# Antibody Fv variants against a KTSC domain-containing protein

The target is a KTSC domain-containing protein from Sporomusaceae: MDKTQNNLKRFSNISYNPTTYVLVITFEDGSSHRHPGISQTTHDALISAPSPEQYYQEQLEKIYPFQKVVK

The starting Fv, numbered sequentially along each chain, is: VH: QVQLQESGPGLVKPSETLSLTCTVSGGSLRRYFWSWIRQPPGKGLEWIGYIFNFEITYYNPSLKSRVTISVDTAKNQFSLNLNSVTAADTAVYYCARLGLLWNSDSDYGDEGPVWGQGTPVTVSS VL: DIVMTQSPLSLPVTPGEPASMSCRSSQSLLDDGVPIDVDWYLQKPGQSPQLLIYLVSNRASGVSDRFSGSGSGTNFTLKISRVEAEDVGVYYCMQNTGYQATFGPGTKVDIK

Co-folded model of the target and the binder:
């Protein structure tokens, strides 16, 4: 299979709190990005995307601030 | 550079609504926590609430039932309404941009916090 | 809700000597398991607060290397290695979860 996604980090977990609007993306290396202020609509678009990793890179990571959480 | 200036009445009667506006110059209202903070005379800072990205509002739980924060994008302003005020709401009110300090990739320079000079508000009959 | 406390509330200092103050949070983790981080602000007399330290230990741009922050869990410390007269004011710790910010009550630093 051609590795068209070798520059995309794979998710190991997606966690979203609809009360606080906090999205936490955990990657396979154990690191996480914690995004405050993510609307339910944006979260729904992420989890429904054909490639959530590509959607995240293009539509959230570059646009919305996040806290890097190591480990 | 980004500058914030509070405006509104300095005197408000008990039971009325306190309304303040923060005018932002030199920058956009996107991507920051546009905040209201107050300081009663001789006391500490109290976070009132903030609005993120024009739409997501968060409020201090002790004030939540009385507070509304909103944005006017045409005027590049954000505003505070605090309903049903009492003498306990007498304070200097600050608007502030709380920055993106969580992204530690590089210098937070022009992304760091910016505070208005504060506006005193007295609640008195 | 996260509550921040500070000690001492009043800290008389002598110029040239070190000073230290602490901040404590009511919990060590957010609901999502992320540790609490604190920022430190100085409010000089008659001024708006200014950022000194962010994310526990990082000095803000233009802040003297006499200031250092440390801590983890529920306990955080701000140190001034050598106090100067312009360090007078009230020092606040603050946490910001991205959905709630909370200030400590402040430590008032005055010259003895």
């Amino acid at each position: 299979m051609d590795k068209t996604q070798n520059n995309l980090k794979r998710f190991s977990n997606i966690s979203y709190n609809p009360t606080t609007y906090v999205l936490v993306i955990t990657f396979e290396d154990g690191s996480s990005h914690r995004h405050p202020g993510i609307s339910q609509t944006t979260h729904d678009a992420l989890i429904s995307a054909p490639s959530p990793e590509q959607y995240y890179q293009e539509q959230l990571e570059k646009i919305y601030p996040f806290q890097k959480v190591v480990k | 550079q980004v500058q914030l200036q509070e405006s509104g009445p300095g005197l408000v009667k008990p039971s009325e609504t306190l309304s303040l506006t923060c005018t932002v110059s030199g920058g956009s209202l996107r991507r920051y926590f546009w905040s209201w903070i107050r300081q009663p005379p001789g006391k500490g800072l109290e976070w009132i609430g903030y609005i993120f990205n024009f739409e997501i509002t968060y409020y201090n739980p002790s004030l939540k039932s009385r507070v509304t924060i909103s944005v006017d994008t045409a005027k590049n302003q954000f505003s505070l309404n605090l309903n049903s005020v009492t003498a306990a709401d007498t304070a200097v009110y600050y608007c502030a941009r709380l920055g993106l300090l969580w992204n530690s990739d590089s210098d937070y320079g022009d992304e760091g916090p910016v505070w208005g000079q504060g506006t005193p508000v007295t609640v008195s009959s | 809700d996260i509550v921040m406390t500070q000690s001492p509330l009043s800290l008389p200092v002598t110029p040239g000597e070190p000073a230290s103050m602490s901040c404590r949070s009511s919990q060590s983790l957010l609901d999502d398991g992320v540790p609490i981080d604190v920022d430190w602000y100085l409010q000089k007399p008659g001024q708006s607060p200014q950022l000194l330290i962010y994310l526990v230990s990082n000095r803000a741009s233009g802040v003297s290397d006499r200031f250092s922050g440390s801590g983890s869990g529920t306990n955080f410390t701000l140190k001034i290695s050598r106090v100067e007269a312009e360090d007078v004011g009230v020092y606040y710790c603050m946490q910001n979860t991205g959905y709630q910010a909370t200030f400590g009550p402040g430590t008032k630093v005055d010259i003895k």

All structures and binding effects described here are computed predictions, not measurements.

1. The first variant combines heavy I56L, heavy Y58D and light Y99K. Heavy Ile56 lies against target Tyr21, Gly37 and Ser39. Heavy Tyr58 touches target Tyr21 and hydrogen-bonds to the Thr20 backbone, while light Tyr99 covers target Thr20 and Val22. Predicted binding is greatly diminished, and no reliable complex emerges. Two charges replacing aromatic rings may suit this uncharged patch poorly.

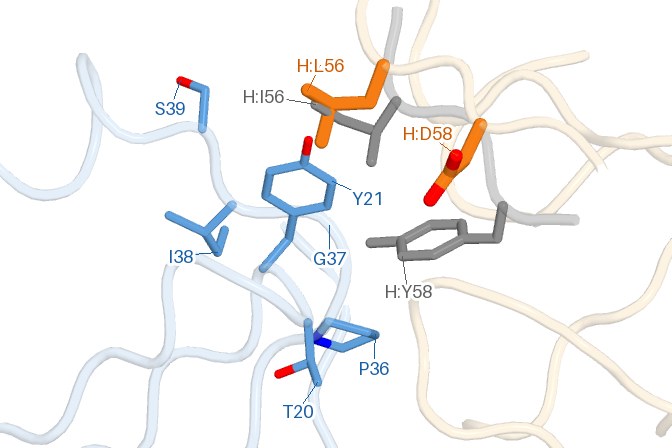
Heavy I56L and Y58D near target Thr20, Tyr21, Gly37 and Ser39, with old side chains gray, new ones orange and target residues blue. These views use one predicted model apiece and draw its polar contacts as dashes; the text follows the consensus of the predictions, so the two can differ.

2. Heavy Phe52 rests on target Gly37 and Pro65, and light Gly98 grazes target Pro36. Given heavy F52Y and light G98P, the binder is predicted to bind much worse. Its placement becomes uncertain. The added hydroxyl may lack room, or proline may distort light CDR3.

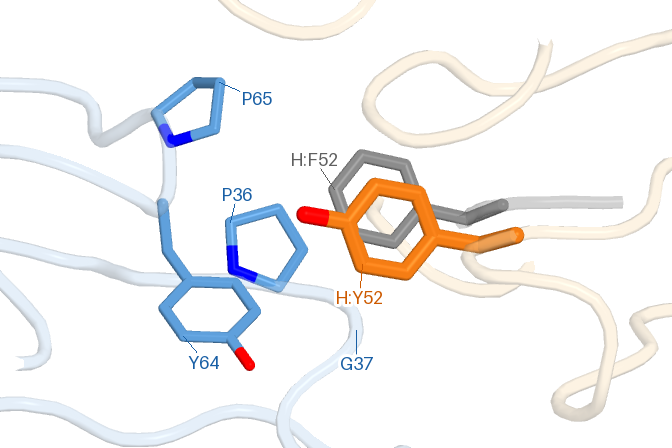
Heavy F52Y beside target Gly37 and Pro65.

3. Heavy F52G, light L30Y and light D37W come next. Heavy Phe52 covers target Gly37 and Pro65, light Leu30 brushes target Arg34, and light Asp37 hydrogen-bonds to target Gln67. With these edits, binding is expected to be poorer. Light Trp37 lies against target Gln67, but the other new residues make no lasting contact. The binder shifts, gaining contacts at target Gly37 and Tyr64 while heavy CDR3 loses some at target Pro65 and Gln67, perhaps because removing the ring leaves a gap.

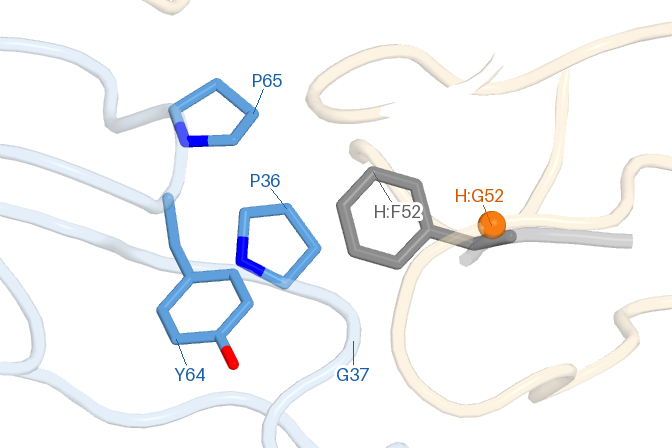
Heavy F52G beside target Gly37, Tyr64 and Pro65.

4. Light Asp37 hydrogen-bonds to target Gln67, and the light Thr97 backbone to target Arg34. Bearing light D37Y and T97E, the binder is expected to bind far less strongly. No dependable binding mode appears. Both side chains grow, so crowding is one possible cause.

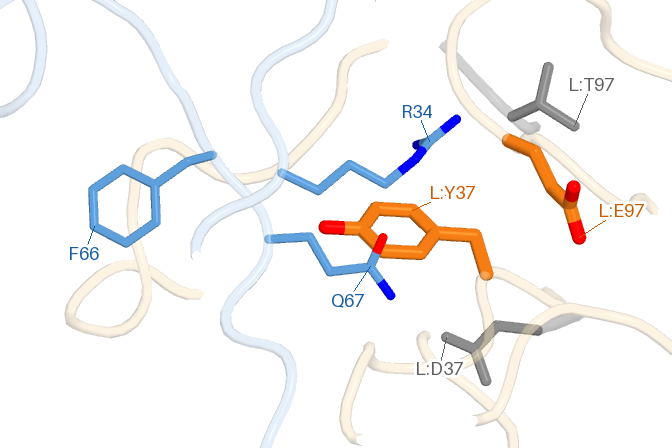
Light D37Y and T97E, laid onto the earlier design's pose, near target Arg34 and Gln67.

5. Here heavy Y58L, light G98L and light Y99R are examined. Heavy Tyr58 contacts target Thr20 and Tyr21, light Gly98 skims target Pro36, and light Tyr99 meets target Thr20 and Val22. Predicted binding drops sharply, leaving no trustworthy complex. Leucine may not fit where glycine sat, and the new arginine could be repelled by target Arg34.

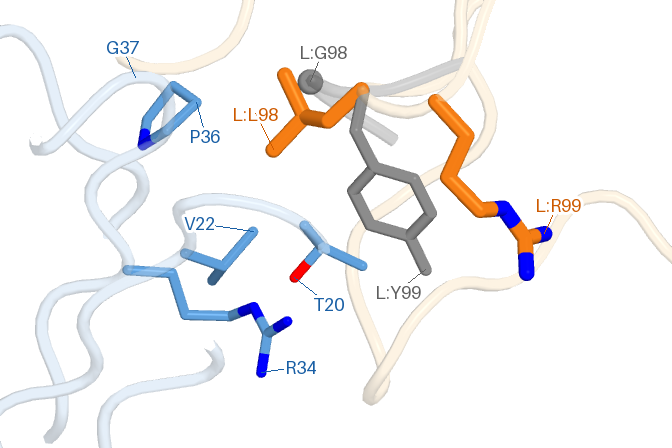
Light Y99R and G98L near target Thr20, Val22, Arg34 and Pro36.

6. Heavy Phe52 sits on target Gly37 and Pro65, heavy Tyr58 meets target Thr20 and Tyr21, and light Leu30 just reaches target Arg34. Given heavy F52L, heavy Y58R and light L30P, the binder is predicted to bind much worse. It cannot be placed with confidence. A charge beside target Tyr21 or a proline in light CDR1 could be responsible.

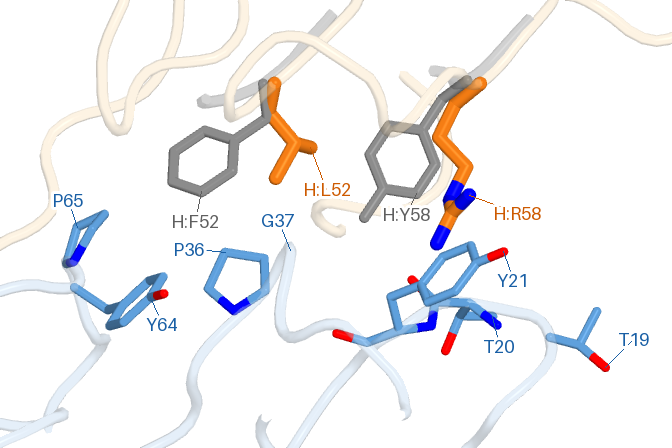
Heavy F52L and Y58R, laid onto the earlier design's pose, near target Thr20, Tyr21, Gly37 and Pro65.

7. Heavy Tyr58 touches target Tyr21 and hydrogen-bonds to the Thr20 backbone, while heavy Leu100 rests on target Pro65. If heavy Y58M and L100F are made, binding is predicted to be better. Heavy Met58 keeps the contact with target Tyr21 without the hydrogen bond, suggesting that a flexible nonpolar side chain is enough. Heavy Phe100 has no persistent target contact, so the contacts do not explain the gain. Both edits are carried forward into the best design so far.

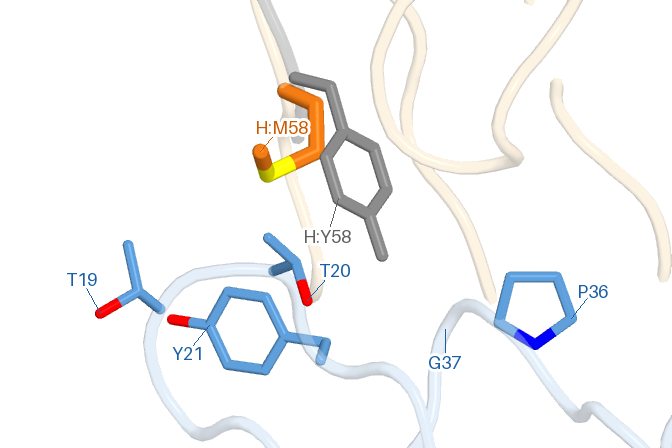
Heavy Y58M beside target Thr20 and Tyr21.

8. Heavy Asn53 grazes target Tyr64, and heavy Trp102 spans target Pro65, Phe66 and Gln67. Bearing heavy N53F and W102Y, the binder has about the same predicted binding strength. Heavy Phe53 lies against target Tyr64, while the smaller heavy Tyr102 retains only target Gln67. The gain and loss may cancel, and neither edit is kept.

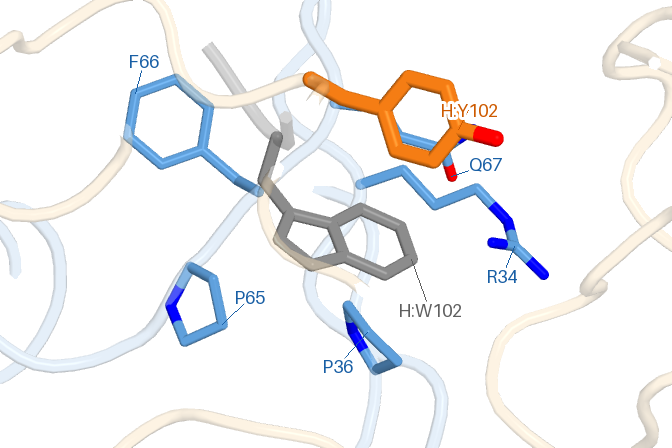
Heavy W102Y beside target Pro65, Phe66 and Gln67.

9. This variant carries heavy M58P, light V34I and light Y99G. Heavy Met58 touches target Tyr21, light Val34 sits against target Arg34 and Val69, and light Tyr99 covers target Thr20 and Val22. Computed binding is greatly diminished, with no credible arrangement of the complex. Proline and glycine probably leave much of the target's Thr20 to Val22 stretch uncovered.

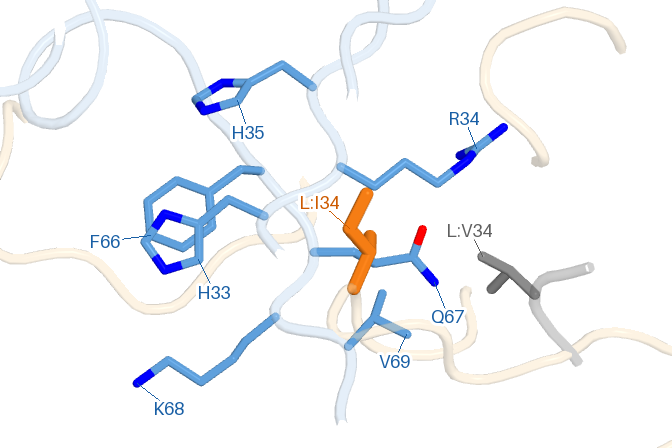
Light V34I, laid onto the earlier design's pose, near target Arg34 and Val69.

10. Heavy Phe52 now contacts target Gly37, Tyr64 and Pro65. Light Leu30 brushes target Arg34, and light Tyr99 rests on target Thr20 and Val22. Given heavy F52W, light L30D and light Y99W, the binder is predicted to bind far worse. Its position is unresolved, possibly because the tryptophans are too bulky.

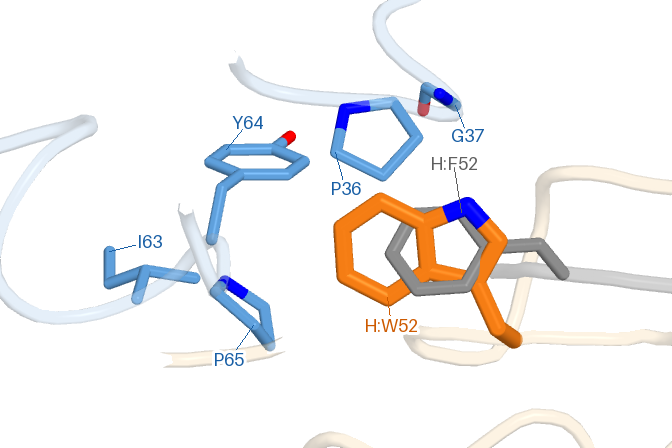
Heavy F52W beside target Gly37, Tyr64 and Pro65.

11. Heavy Asn103 lies against target Phe66, and the light Thr97 backbone hydrogen-bonds to target Arg34. If heavy N103D and light T97L are made, binding is expected to be poorer. Heavy Asp103 trades target Phe66 for a salt bridge with target Lys68, and light Leu97 keeps the backbone bond. An exposed salt bridge may not repay the lost packing, although the leucine could also contribute.

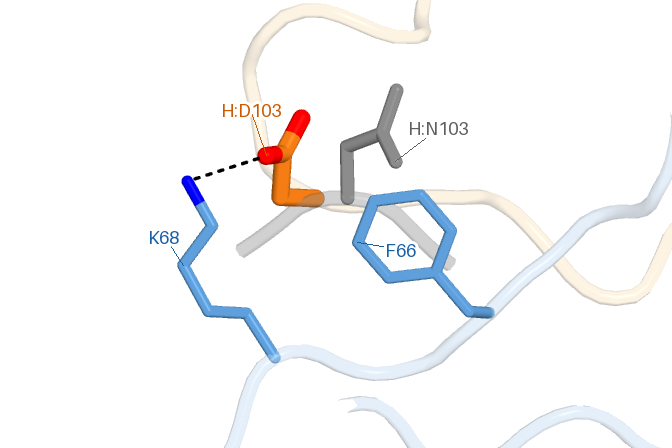
Heavy N103D beside target Phe66 and Lys68.

12. Light Asp37 now only skims target Gln67, light Thr97 bonds through its backbone to target Arg34, and light Gly98 grazes target Pro36. Bearing light D37R, T97D and G98L, the binder is expected to bind much less strongly. No convincing complex forms. All three variants that replace light Gly98 fare this way, hinting at a tight space or a backbone shape that needs glycine, though none changes it alone.

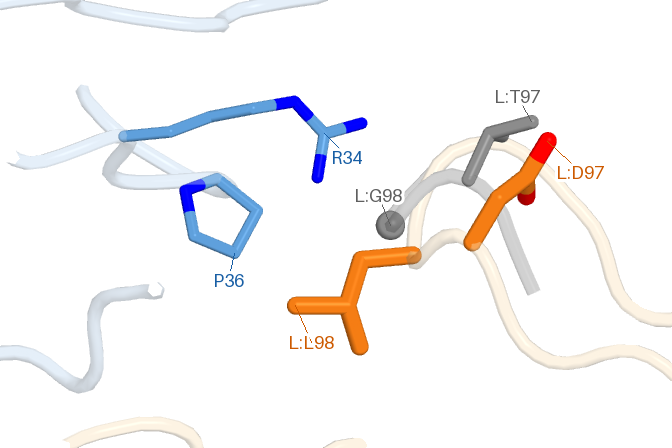
Light G98L and T97D near target Arg34 and Pro36.

13. Here heavy F33I and light Y99N are examined. Heavy Phe33 rests on target Pro36, and light Tyr99 on target Thr20 and Val22. Predicted binding falls steeply, and the binder has no well-defined placement. Aromatic rings stack well on proline, so losing heavy Phe33 may matter, but the two edits cannot be separated.

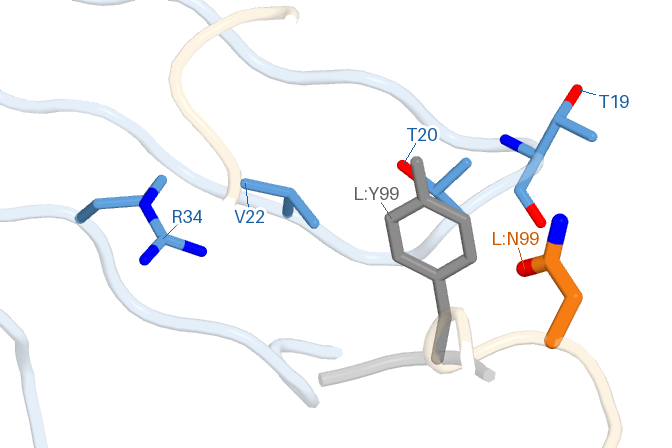
Light Y99N beside target Thr20 and Val22.

14. Heavy Arg30 just reaches target Tyr64, heavy Ile56 contacts target Tyr21, Gly37 and Ser39, and heavy Ser104 has no stable target contact. Given heavy R30K, I56V and S104P, the binder is predicted to bind better. Heavy Val56 keeps all three partners, while heavy Lys30 and Pro104 have none that last. Proline might stiffen heavy CDR3, but the contacts offer no clear explanation. All three edits join the best design so far.

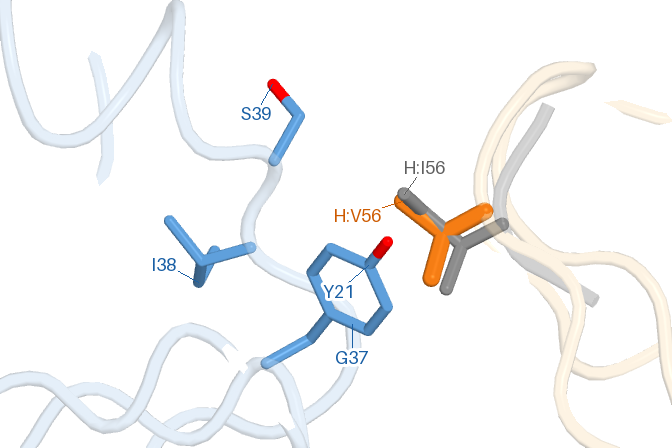
Heavy I56V beside target Tyr21, Gly37 and Ser39.

15. Heavy Arg31 lies against target Ile63, heavy Phe33 covers target Pro36 and Pro65, and the light Thr97 backbone bonds to target Arg34. If heavy R31G, heavy F33Y and light T97A are made, binding is expected to be much poorer. Heavy Gly31 only brushes target Pro65, heavy Tyr33 retains just target Pro36, and light Ala97 preserves the backbone bond. Heavy Asn53 gains packing on target Tyr64, but heavy Phe100 loses a contact it had acquired with target Pro36. Thinner coverage of target Ile63 and both prolines may explain the drop.

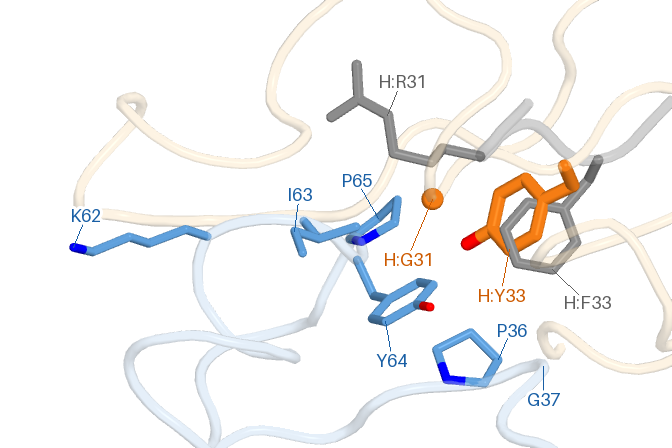
Heavy F33Y and R31G near target Pro36, Ile63 and Pro65.

16. Heavy Phe52 touches target Gly37, Tyr64 and Pro65, while heavy Phe54 and Leu101 make no lasting target contact. Bearing heavy F52M, F54Y and L101P, the binder is predicted to bind more strongly. Heavy Met52 touches only target Gly37, and heavy Tyr54 and Pro101 still lack steady partners. Heavy Tyr32 now lies on target Pro36 and hydrogen-bonds to its backbone. Heavy Arg31 moves from target Ile63 to Pro65, and heavy Asn53 loses a hydrogen bond to target Tyr64. The edits may together let heavy CDR1 settle onto the prolines, and all three are carried forward.

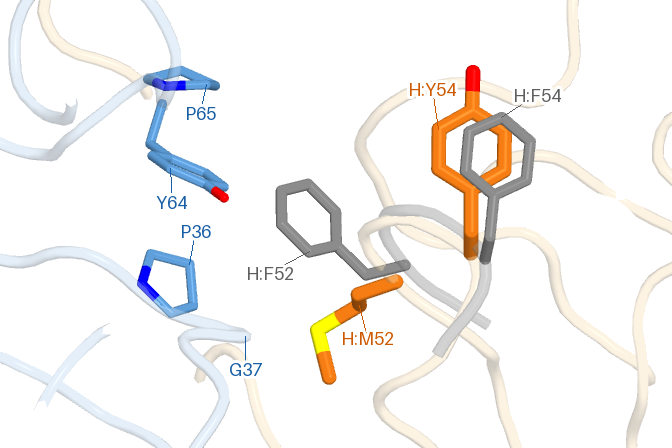
Heavy F52M and F54Y near target Pro36, Gly37, Tyr64 and Pro65.

17. Here heavy E55Q and light Y99N are examined. Heavy Glu55 skims target Ser39, and light Tyr99 covers target Thr20 and Val22. Predicted binding is essentially unaffected. Heavy Gln55 still skims target Ser39, and light Asn99 keeps only target Thr20. The ring therefore seems dispensable here, which casts suspicion on heavy F33I in variant 13, although that had a different parent. Neither edit is kept.

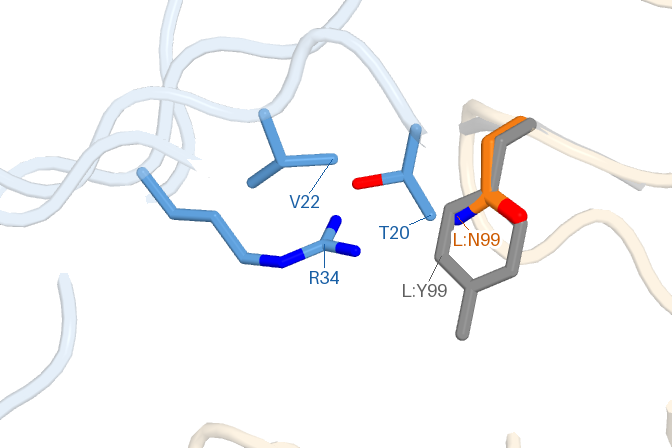
Light Y99N beside target Thr20, Val22 and Arg34.

The best design overall is variant 16, with heavy R30K, F52M, F54Y, I56V, Y58M, L100F, L101P and S104P and an unchanged light chain. Its interface is confidently modelled, and it is predicted to bind far better than the starting design.

Its sequence is: VH: QVQLQESGPGLVKPSETLSLTCTVSGGSLKRYFWSWIRQPPGKGLEWIGYIMNYEVTMYNPSLKSRVTISVDTAKNQFSLNLNSVTAADTAVYYCARLGFPWNPDSDYGDEGPVWGQGTPVTVSS VL: DIVMTQSPLSLPVTPGEPASMSCRSSQSLLDDGVPIDVDWYLQKPGQSPQLLIYLVSNRASGVSDRFSGSGSGTNFTLKISRVEAEDVGVYYCMQNTGYQATFGPGTKVDIK

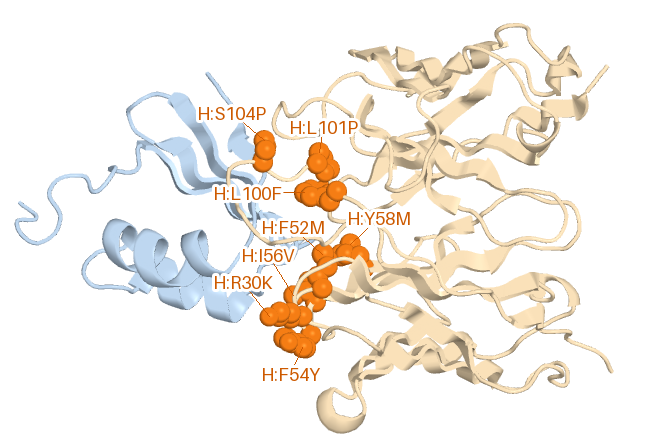
The final complex, with the target pale blue, the binder pale orange and side chains that differ from the start as orange spheres.

The predictions favor aromatic cover for target Pro36 and the Tyr64 and Pro65 loop, supplied by heavy Tyr32, Phe100, Trp102 and Tyr108, with heavy Arg31 also on that loop. Moderately sized nonpolar residues, heavy Met52, Val56 and Met58, suit the surface around target Tyr21 and Gly37. Heavy Tyr32, Asn53 and Tyr108 hydrogen-bond to the backbones of target Pro36, Gly37 and Glu61, respectively, and neutral heavy Asn103 lies against target Phe66 and Gln67. Target Arg34 is held by a salt bridge from light Asp32, packing from light Val34 and the backbone of light Thr97. Light Tyr99 covers target Thr20 and Val22, though asparagine appears tolerable there.

The predictions disfavor charges at heavy 58 or light 99, rings larger than phenylalanine at heavy 52, bulky residues at light 37, and replacing heavy Phe33 or light Leu30, Thr97 or Gly98. Each of these cautions comes from combined edits, so the blame on any single position remains tentative.